Q: The target is putative integration host factor subunit alpha: MTKKEFIELYFRKGKFSTKTEAEKAMTSFLETLEEVALLNENILFSGFGKFEVVEKAERLGRNPKTGEEVRIPAKKSMKFKPGKSLDEKLNN

The starting nanobody is: QVQLVESGGALVQPGGSLRLSCAASGFTGPIKAMRWYRQAPGKEREWVAGMIAYTGRTSYEDSVKGRFTISRDDARNTVYLQMNSLKPEDTAVYYCNVVSDGSYWGQGTQVTVSS

Structure prediction before any mutation:
Amino acid sequence: MTKKEFIELYFRKGKFSTKTEAEKAMTSFLETLEEVALLNENILFSGFGKFEVVEKAERLGRNPKTGEEVRIPAKKSMKFKPGKSLDEKLNN
Amino acid sequence: QVQLVESGGALVQPGGSLRLSCAASGFTGPIKAMRWYRQAPGKEREWVAGMIAYTGRTSYEDSVKGRFTISRDDARNTVYLQMNSLKPEDTAVYYCNVVSDGSYWGQGTQVTVSS
């Protein structure tokens, strides 16, 4: 599914006058999620799931070709954890 | 060109206070967030505090909550970190971070808390 196809579905679900209005609303929602992540916070949408920032600590690994010890830098990722309701719908 | 310059780092005794400043310049787009990070010797850089530019909403790492306060002065394009009740474990290089069209970092200012 493309972004354009998703906006078409969103437009049909919402009470938008135009597809441009629906696109702006979706963009504002994504920007709001970005801001929550930039504060290192999470957001739970009850009945759907949780968006949170997780961090993998710096750790030591090995180069598989040389066997040399290497540093794997710390990394932040945003993760989505489905809620129970969504998980149940996907599985039955 | 984007520049972030931190200042205010010093040597202080435990229980003391410091105010860090981050002077921002050269941004052509809207600033989305302002954040403070720190890095102690031999440790990873860690997030300390953040503020959303549009709303002014703030958030803090648990170990500094109630002791540190992030603030800003829009007229001077400056972000502050007020640090109270300082502990030896607060010893680190403190970095200013600003998110706009990308993520920008200052060079850091040293804070040392020692008796």
């Amino acid at each position: 599914m493309t972004k354009k196809e998703f906006i078409e579905l969103y437009f049909r679900k919402g009470k938008f006058s135009t597809k441009t209005e629906a696109e702006k609303a979706m963009t504002s929602f994504l920007e709001t999620l970005e801001e929550v992540a930039l504060l290192n916070e999470n957001i739970l949408f009850s009945g759907f799931g949780k968006f949170e920032v997780v961090e993998k600590a710096e750790r030591l690994g090995r180069n598989p070709k040389t066997g040399e010890e290497v540093r794997i830098p710390a990394k932040k990722s945003m993760k989505f954890k489905p809620g129970k309701s969504l998980d149940e719908k996907l599985n039955n | 060109q984007v520049q972030l310059v931190e200042s205010g780092g010093a040597l202080v005794q435990p229980g003391g206070s410091l105010r860090l400043s981050c002077a921002a310049s050269g941004f052509t787009g809207p600033i989305k967030a302002m954040r403070w990070y720190r890095q102690a010797p031999g440790k990873e850089r860690e997030w300390v505090a953040g503020m959303i530019a549009y709303t002014g909403r703030t958030s803090y790492e648990d170990s500094v909550k109630g002791r540190f306060t992030i603030s800003r002065d829009d007229a001077r394009n400056t972000v502050y970190l007020q640090m109270n009740s300082l502990k030896p474990e607060d010893t680190a290089v403190y970095y200013c971070n600003v998110v706009s069209d990308g993520s920008y970092w200052g060079q850091g200012t040293q804070v040392t808390v020692s008796s």

How does it sit on the target?

A: It centres on target L38 and L39, two helical leucines flanked by glutamates. Numbering each chain sequentially, binder A33, R35 and V99 lie against L38, while W47, I52, R57 and S59 cover L39. Binder K32 and R57 form salt bridges with target E34 and E41, respectively, and framework E44 reaches a separate patch around target E58 and A74. All structures and binding changes here come from computation, not experiment. This design is our initial reference.

Q: What does V99L do in the binder's CDR3?

A: It gives a predicted loss. Valine rests against target L38, whereas the leucine variant has no reliable pose. The longer side chain may fit poorly there.

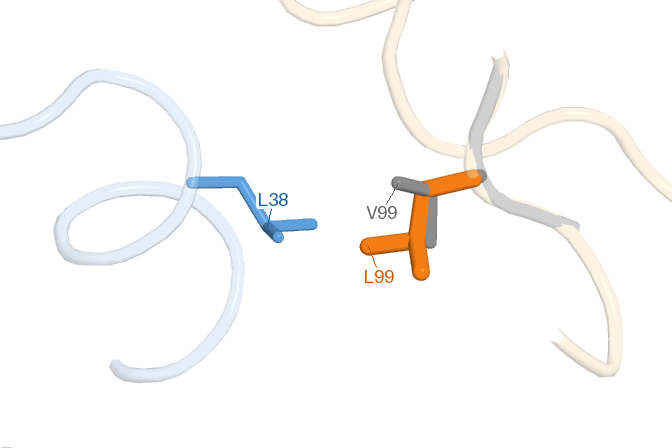
V99L beside target L38, overlaid on the reference pose, with the old side chain gray, the new orange and the target blue. Throughout, dashed lines are the polar contacts of just the one model drawn; some don't hold up in repeat predictions, and the text doesn't count them.

Q: And S59Y+V99M?

A: This variant is predicted to bind more weakly. S59 hydrogen-bonds to target E41 and V99 touches target L38, but their replacements cannot be placed with confidence. Both add bulk, and either could be responsible.

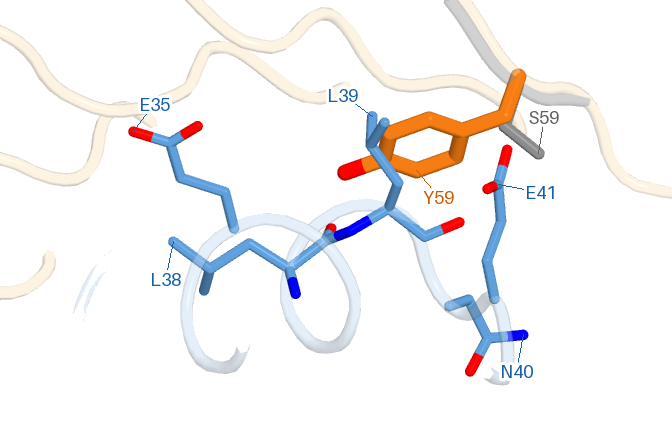
S59Y on the reference pose, near target L39, N40 and E41.

Q: What about R35L+I52W?

A: A loss is predicted. In the reference, R35 meets target L38 and I52 meets target E35 and L39. The variant's pose is uncertain, so contacts cannot explain the result.

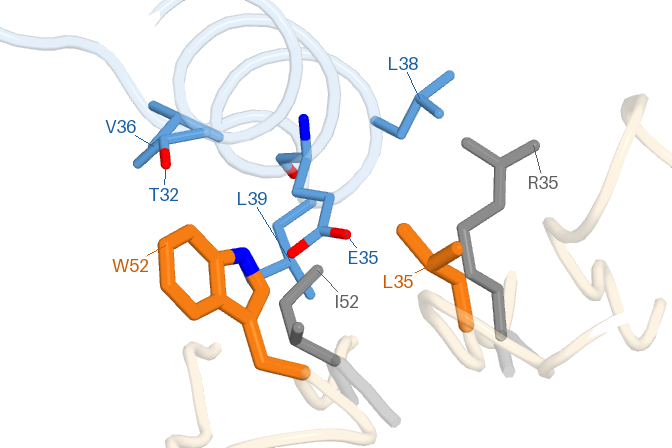
R35L+I52W with target E35, L38 and L39.

Q: How does S59L+V99G fare?

A: It comes out as a predicted loss, with no dependable pose. Leucine cannot make serine's hydrogen bond to target E41, and glycine has no side chain to offer target L38, so both may contribute.

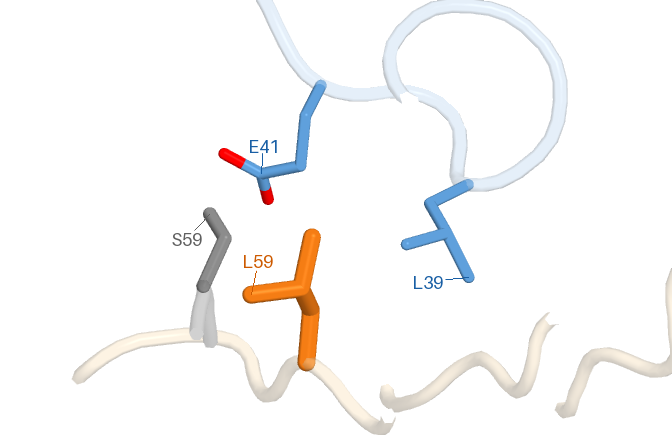
S59L beside target L39 and E41.

Q: What happens with G50N+V99L?

A: Weaker binding is predicted. G50 only grazes target L39, and the new contacts are unresolved. V99L is unfavorable alone, so this says little about asparagine.

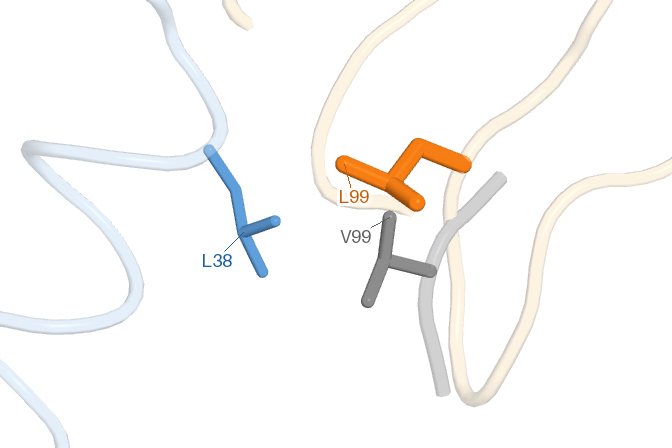
V99L next to target L38.

Q: And R57Y, in CDR2?

A: Predicted binding is about unchanged. Tyrosine stays against target L39 and replaces the salt bridge to target E41 with a hydrogen bond, while binder R35 gains a hydrogen bond to the target's L38 backbone. The substitution is not carried forward.

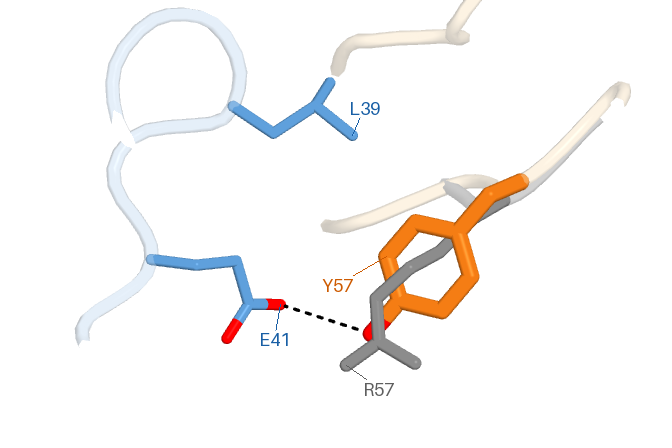
R57Y with target L39 and E41.

Q: What does K32H+M51Y do?

A: The pair brings a predicted loss. K32 pairs with target E34 and M51 just brushes target L39, but the variant finds no convincing placement. Histidine's mostly neutral ring or tyrosine's bulk could be the cause.

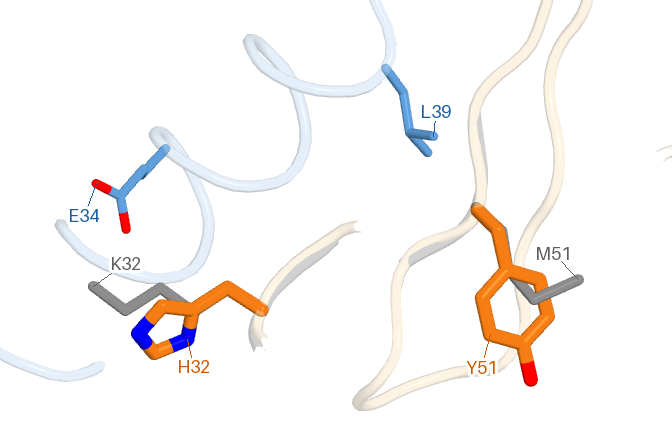
K32H+M51Y on the reference pose, with target E34 and L39.

Q: How about R57L?

A: It makes little predicted difference. Leucine keeps the contact with target L39 and gives up the salt bridge to target E41, suggesting that the bridge is dispensable here.

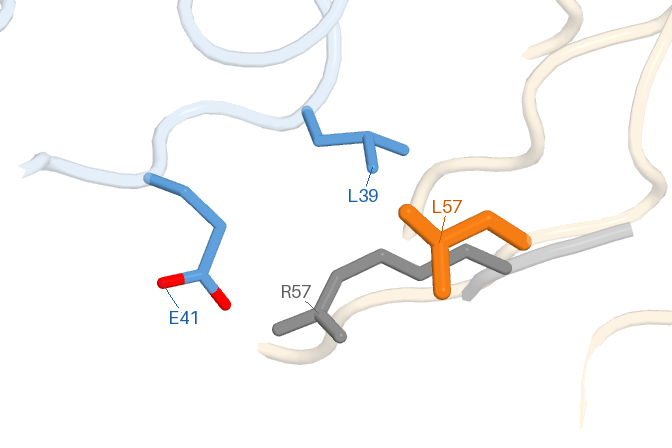
R57L beside target L39 and E41.

Q: And M51P?

A: It is predicted to bind more weakly. Methionine hardly reaches target L39 and the variant's pose is unclear, so contacts explain little. Proline may distort the strand leading into CDR2.

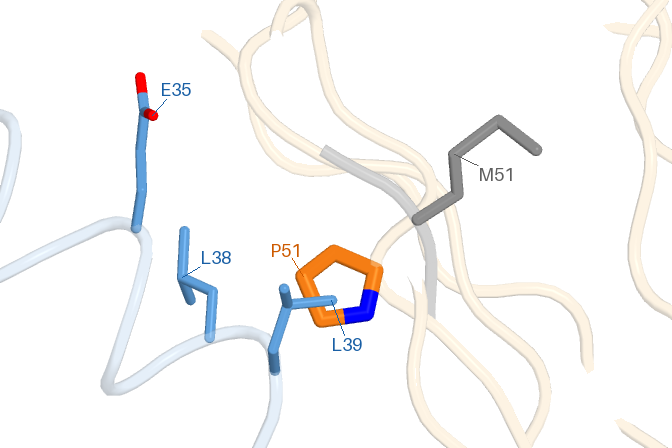
M51P on the reference pose, near target E35, L38 and L39.

Q: What about G50P next door?

A: The prediction stays roughly level. Proline rests on target L39, which glycine only skims, but binder R35, E44 and W47 lose their packing against target L38, E58 and L39, respectively. These changes may cancel.

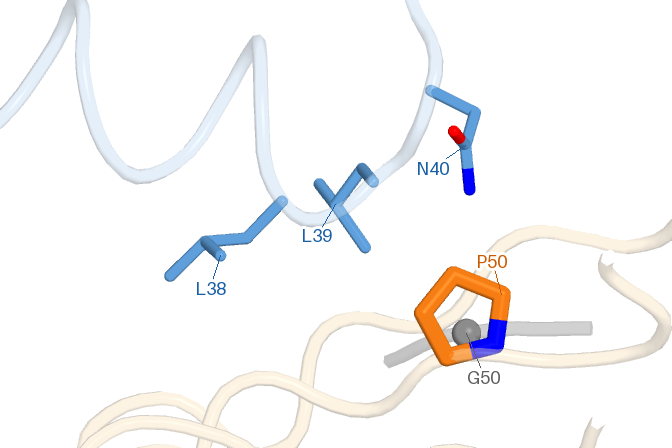
G50P with target L38, L39 and N40.

Q: How does Y54S+R57F compare?

A: Predicted binding is similar, so the start remains the reference. Y54 has no consistent contact, and serine merely brushes target E35. Phenylalanine keeps target L39 but drops the bridge to E41. Elsewhere, binder K32 loses its salt bridge, while R35 gains a hydrogen bond to the target's L38 backbone.

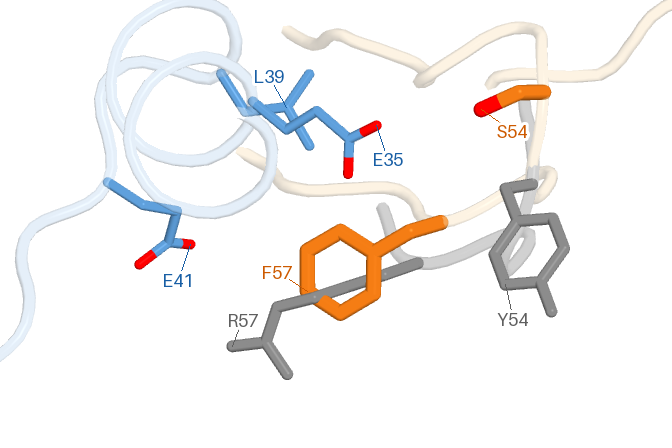
Y54S+R57F with target E35, L39 and E41.

Q: And R35K+S59I?

A: That is a predicted loss, without a trustworthy pose. R35 lies against target L38, and S59 offers target E41 a hydroxyl that isoleucine lacks. This variant cannot separate the two effects.

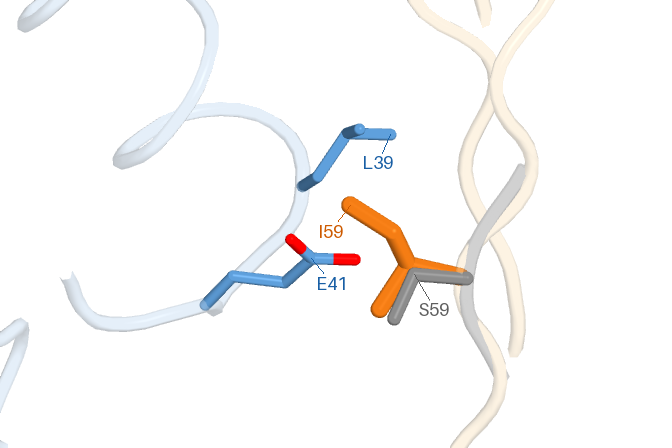
S59I on the reference pose, beside target L39 and E41.

Q: What comes of I52V+S59T?

A: Binding is predicted to weaken, and the new contacts are uncertain. Valine may cover target E35 and L39 less well than isoleucine, or threonine's extra methyl may crowd serine's place by target L39 and E41.

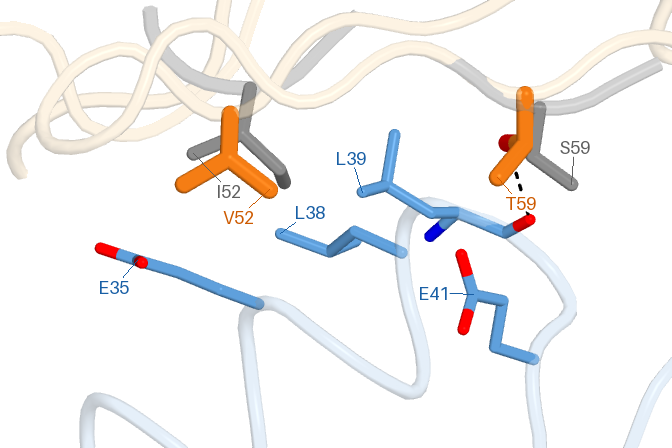
I52V+S59T with target E35, L38, L39 and E41.

Q: What about I52Y?

A: It is predicted to bind more tightly and becomes the reference. Tyrosine keeps isoleucine's contacts with target E35 and L39, reaches L38 and hydrogen-bonds to E34. A ring with a polar tip seems to suit leucines bordered by acids. The pose shifts, bringing binder T55 and R57 against target E35, while binder E44 loses its packing and hydrogen bond with target E58.

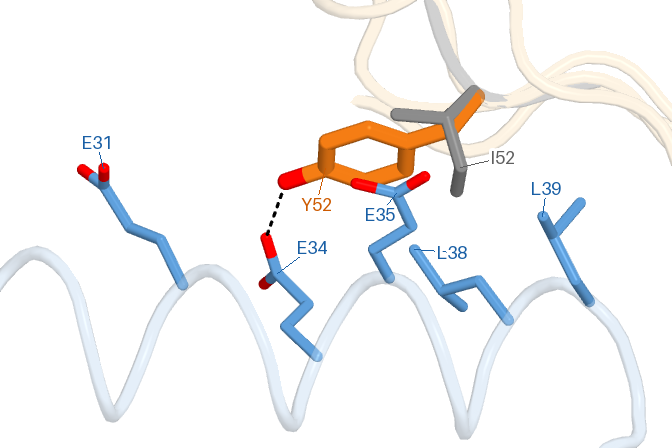
I52Y near target E34, E35, L38 and L39, with the old binder overlaid on the new pose.

Q: From there, what does Y52R+R57T do?

A: It produces a large predicted loss and no credible pose. The pair removes both the tyrosine spanning the target helix and the arginine now bridging to target E35 and E41. Their shares of the loss are unknown.

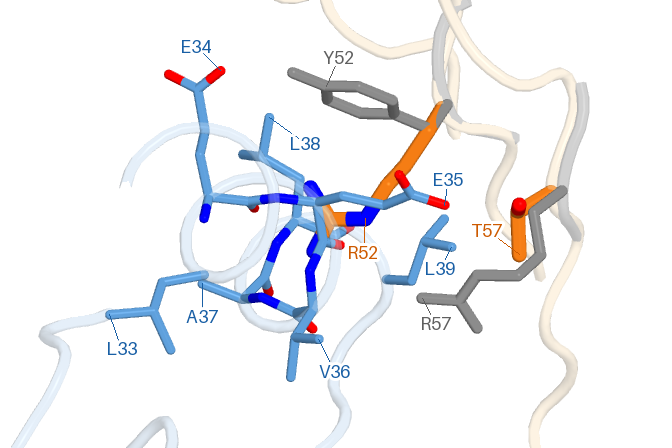
Y52R+R57T on the reference pose, with target E34, E35, L38 and L39.

Q: And R35K alone?

A: No clear change is predicted, so arginine stays. Lysine still touches target L38 and adds a hydrogen bond to its backbone, but sits near the like charge of target K76. This hints that S59I drives the loss in R35K+S59I, although the reference differs.

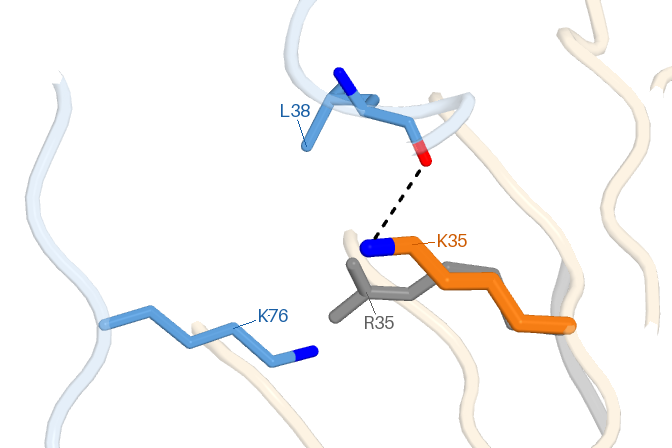
R35K with target L38 and K76.

Q: How does A33L+V99I fare?

A: It yields a predicted gain, and both substitutions enter the reference. Alanine touches only target L38, whereas leucine spans E35, L38 and L39. Unlike valine, I99 has no stable contact. As the pose shifts, binder R35 moves from target L38 to L39, and binder E44 meets target P73 and the A74 backbone. Binder K32 loses its salt bridge, and Y37 its contact with target K76. Leucine's wider coverage is a plausible cause, but neither substitution is isolated.

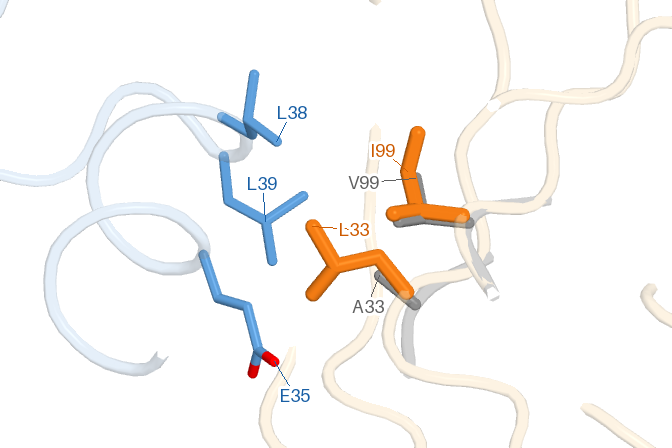
A33L+V99I near target E35, L38 and L39, with the old binder overlaid on the new pose.

Q: And K32R+S59N?

A: Tighter binding is predicted, and both are kept. Lysine by now only grazes target E35, while arginine forms salt bridges with E34 and E35, lies against E31 and E35, and hydrogen-bonds to the E31 backbone. Asparagine preserves serine's current contacts, a hydrogen bond to the target's L39 backbone and packing against E41. Arginine's broad charged group may suit this acidic cluster, though the gain belongs to the pair.

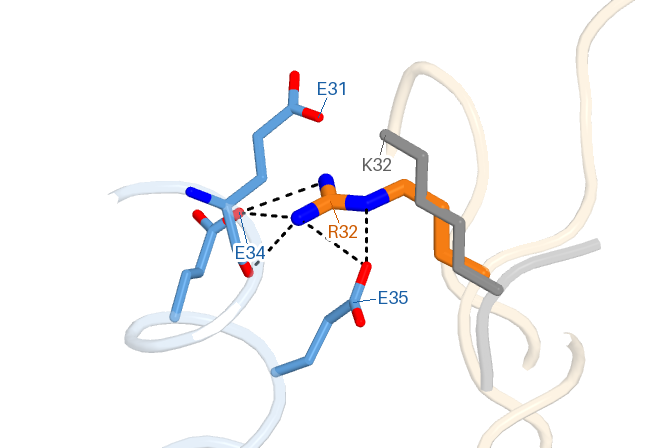
K32R with target E31, E34 and E35.

Q: Which design is best overall?

A: The one carrying K32R+A33L+I52Y+S59N+V99I, a large predicted gain over the start, with moderate confidence in its modelled interface. Its sequence is: QVQLVESGGALVQPGGSLRLSCAASGFTGPIRLMRWYRQAPGKEREWVAGMYAYTGRTNYEDSVKGRFTISRDDARNTVYLQMNSLKPEDTAVYYCNVISDGSYWGQGTQVTVSS

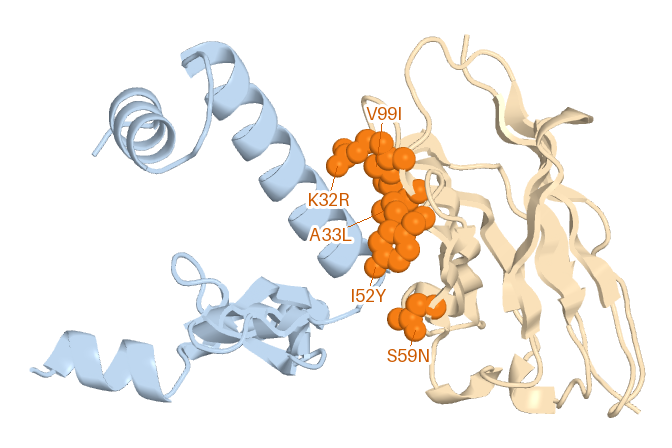
The final complex, with the target pale blue, the binder pale orange and side chains differing from the start as orange spheres.

Q: What does this target want from a binder?

A: The predictions favor hydrophobic cover over target L38 and L39, with polar or positive partners for the surrounding glutamates. On the binder, that means leucine at 33, W47 against target L39 and N40, and arginine at 32 facing target E31, E34 and E35. Tyrosine at 52 has the only gain shown by a single substitution. In the final model it lies across target E35, V36 and L39, and its hydrogen bond goes to E41.

Binder R35 and a compact polar residue at 59 hydrogen-bond to the target backbone at L38 and L39, and framework E44 does so at target A74. In the starting design, binder position 57 accepts arginine, leucine or an aromatic residue, all of which reach target L39.

The predictions disfavor proline at 51, leucine at 99 and especially Y52R+R57T. Hydrophobic or β-branched residues at 59 also look risky, though that evidence comes only from paired substitutions.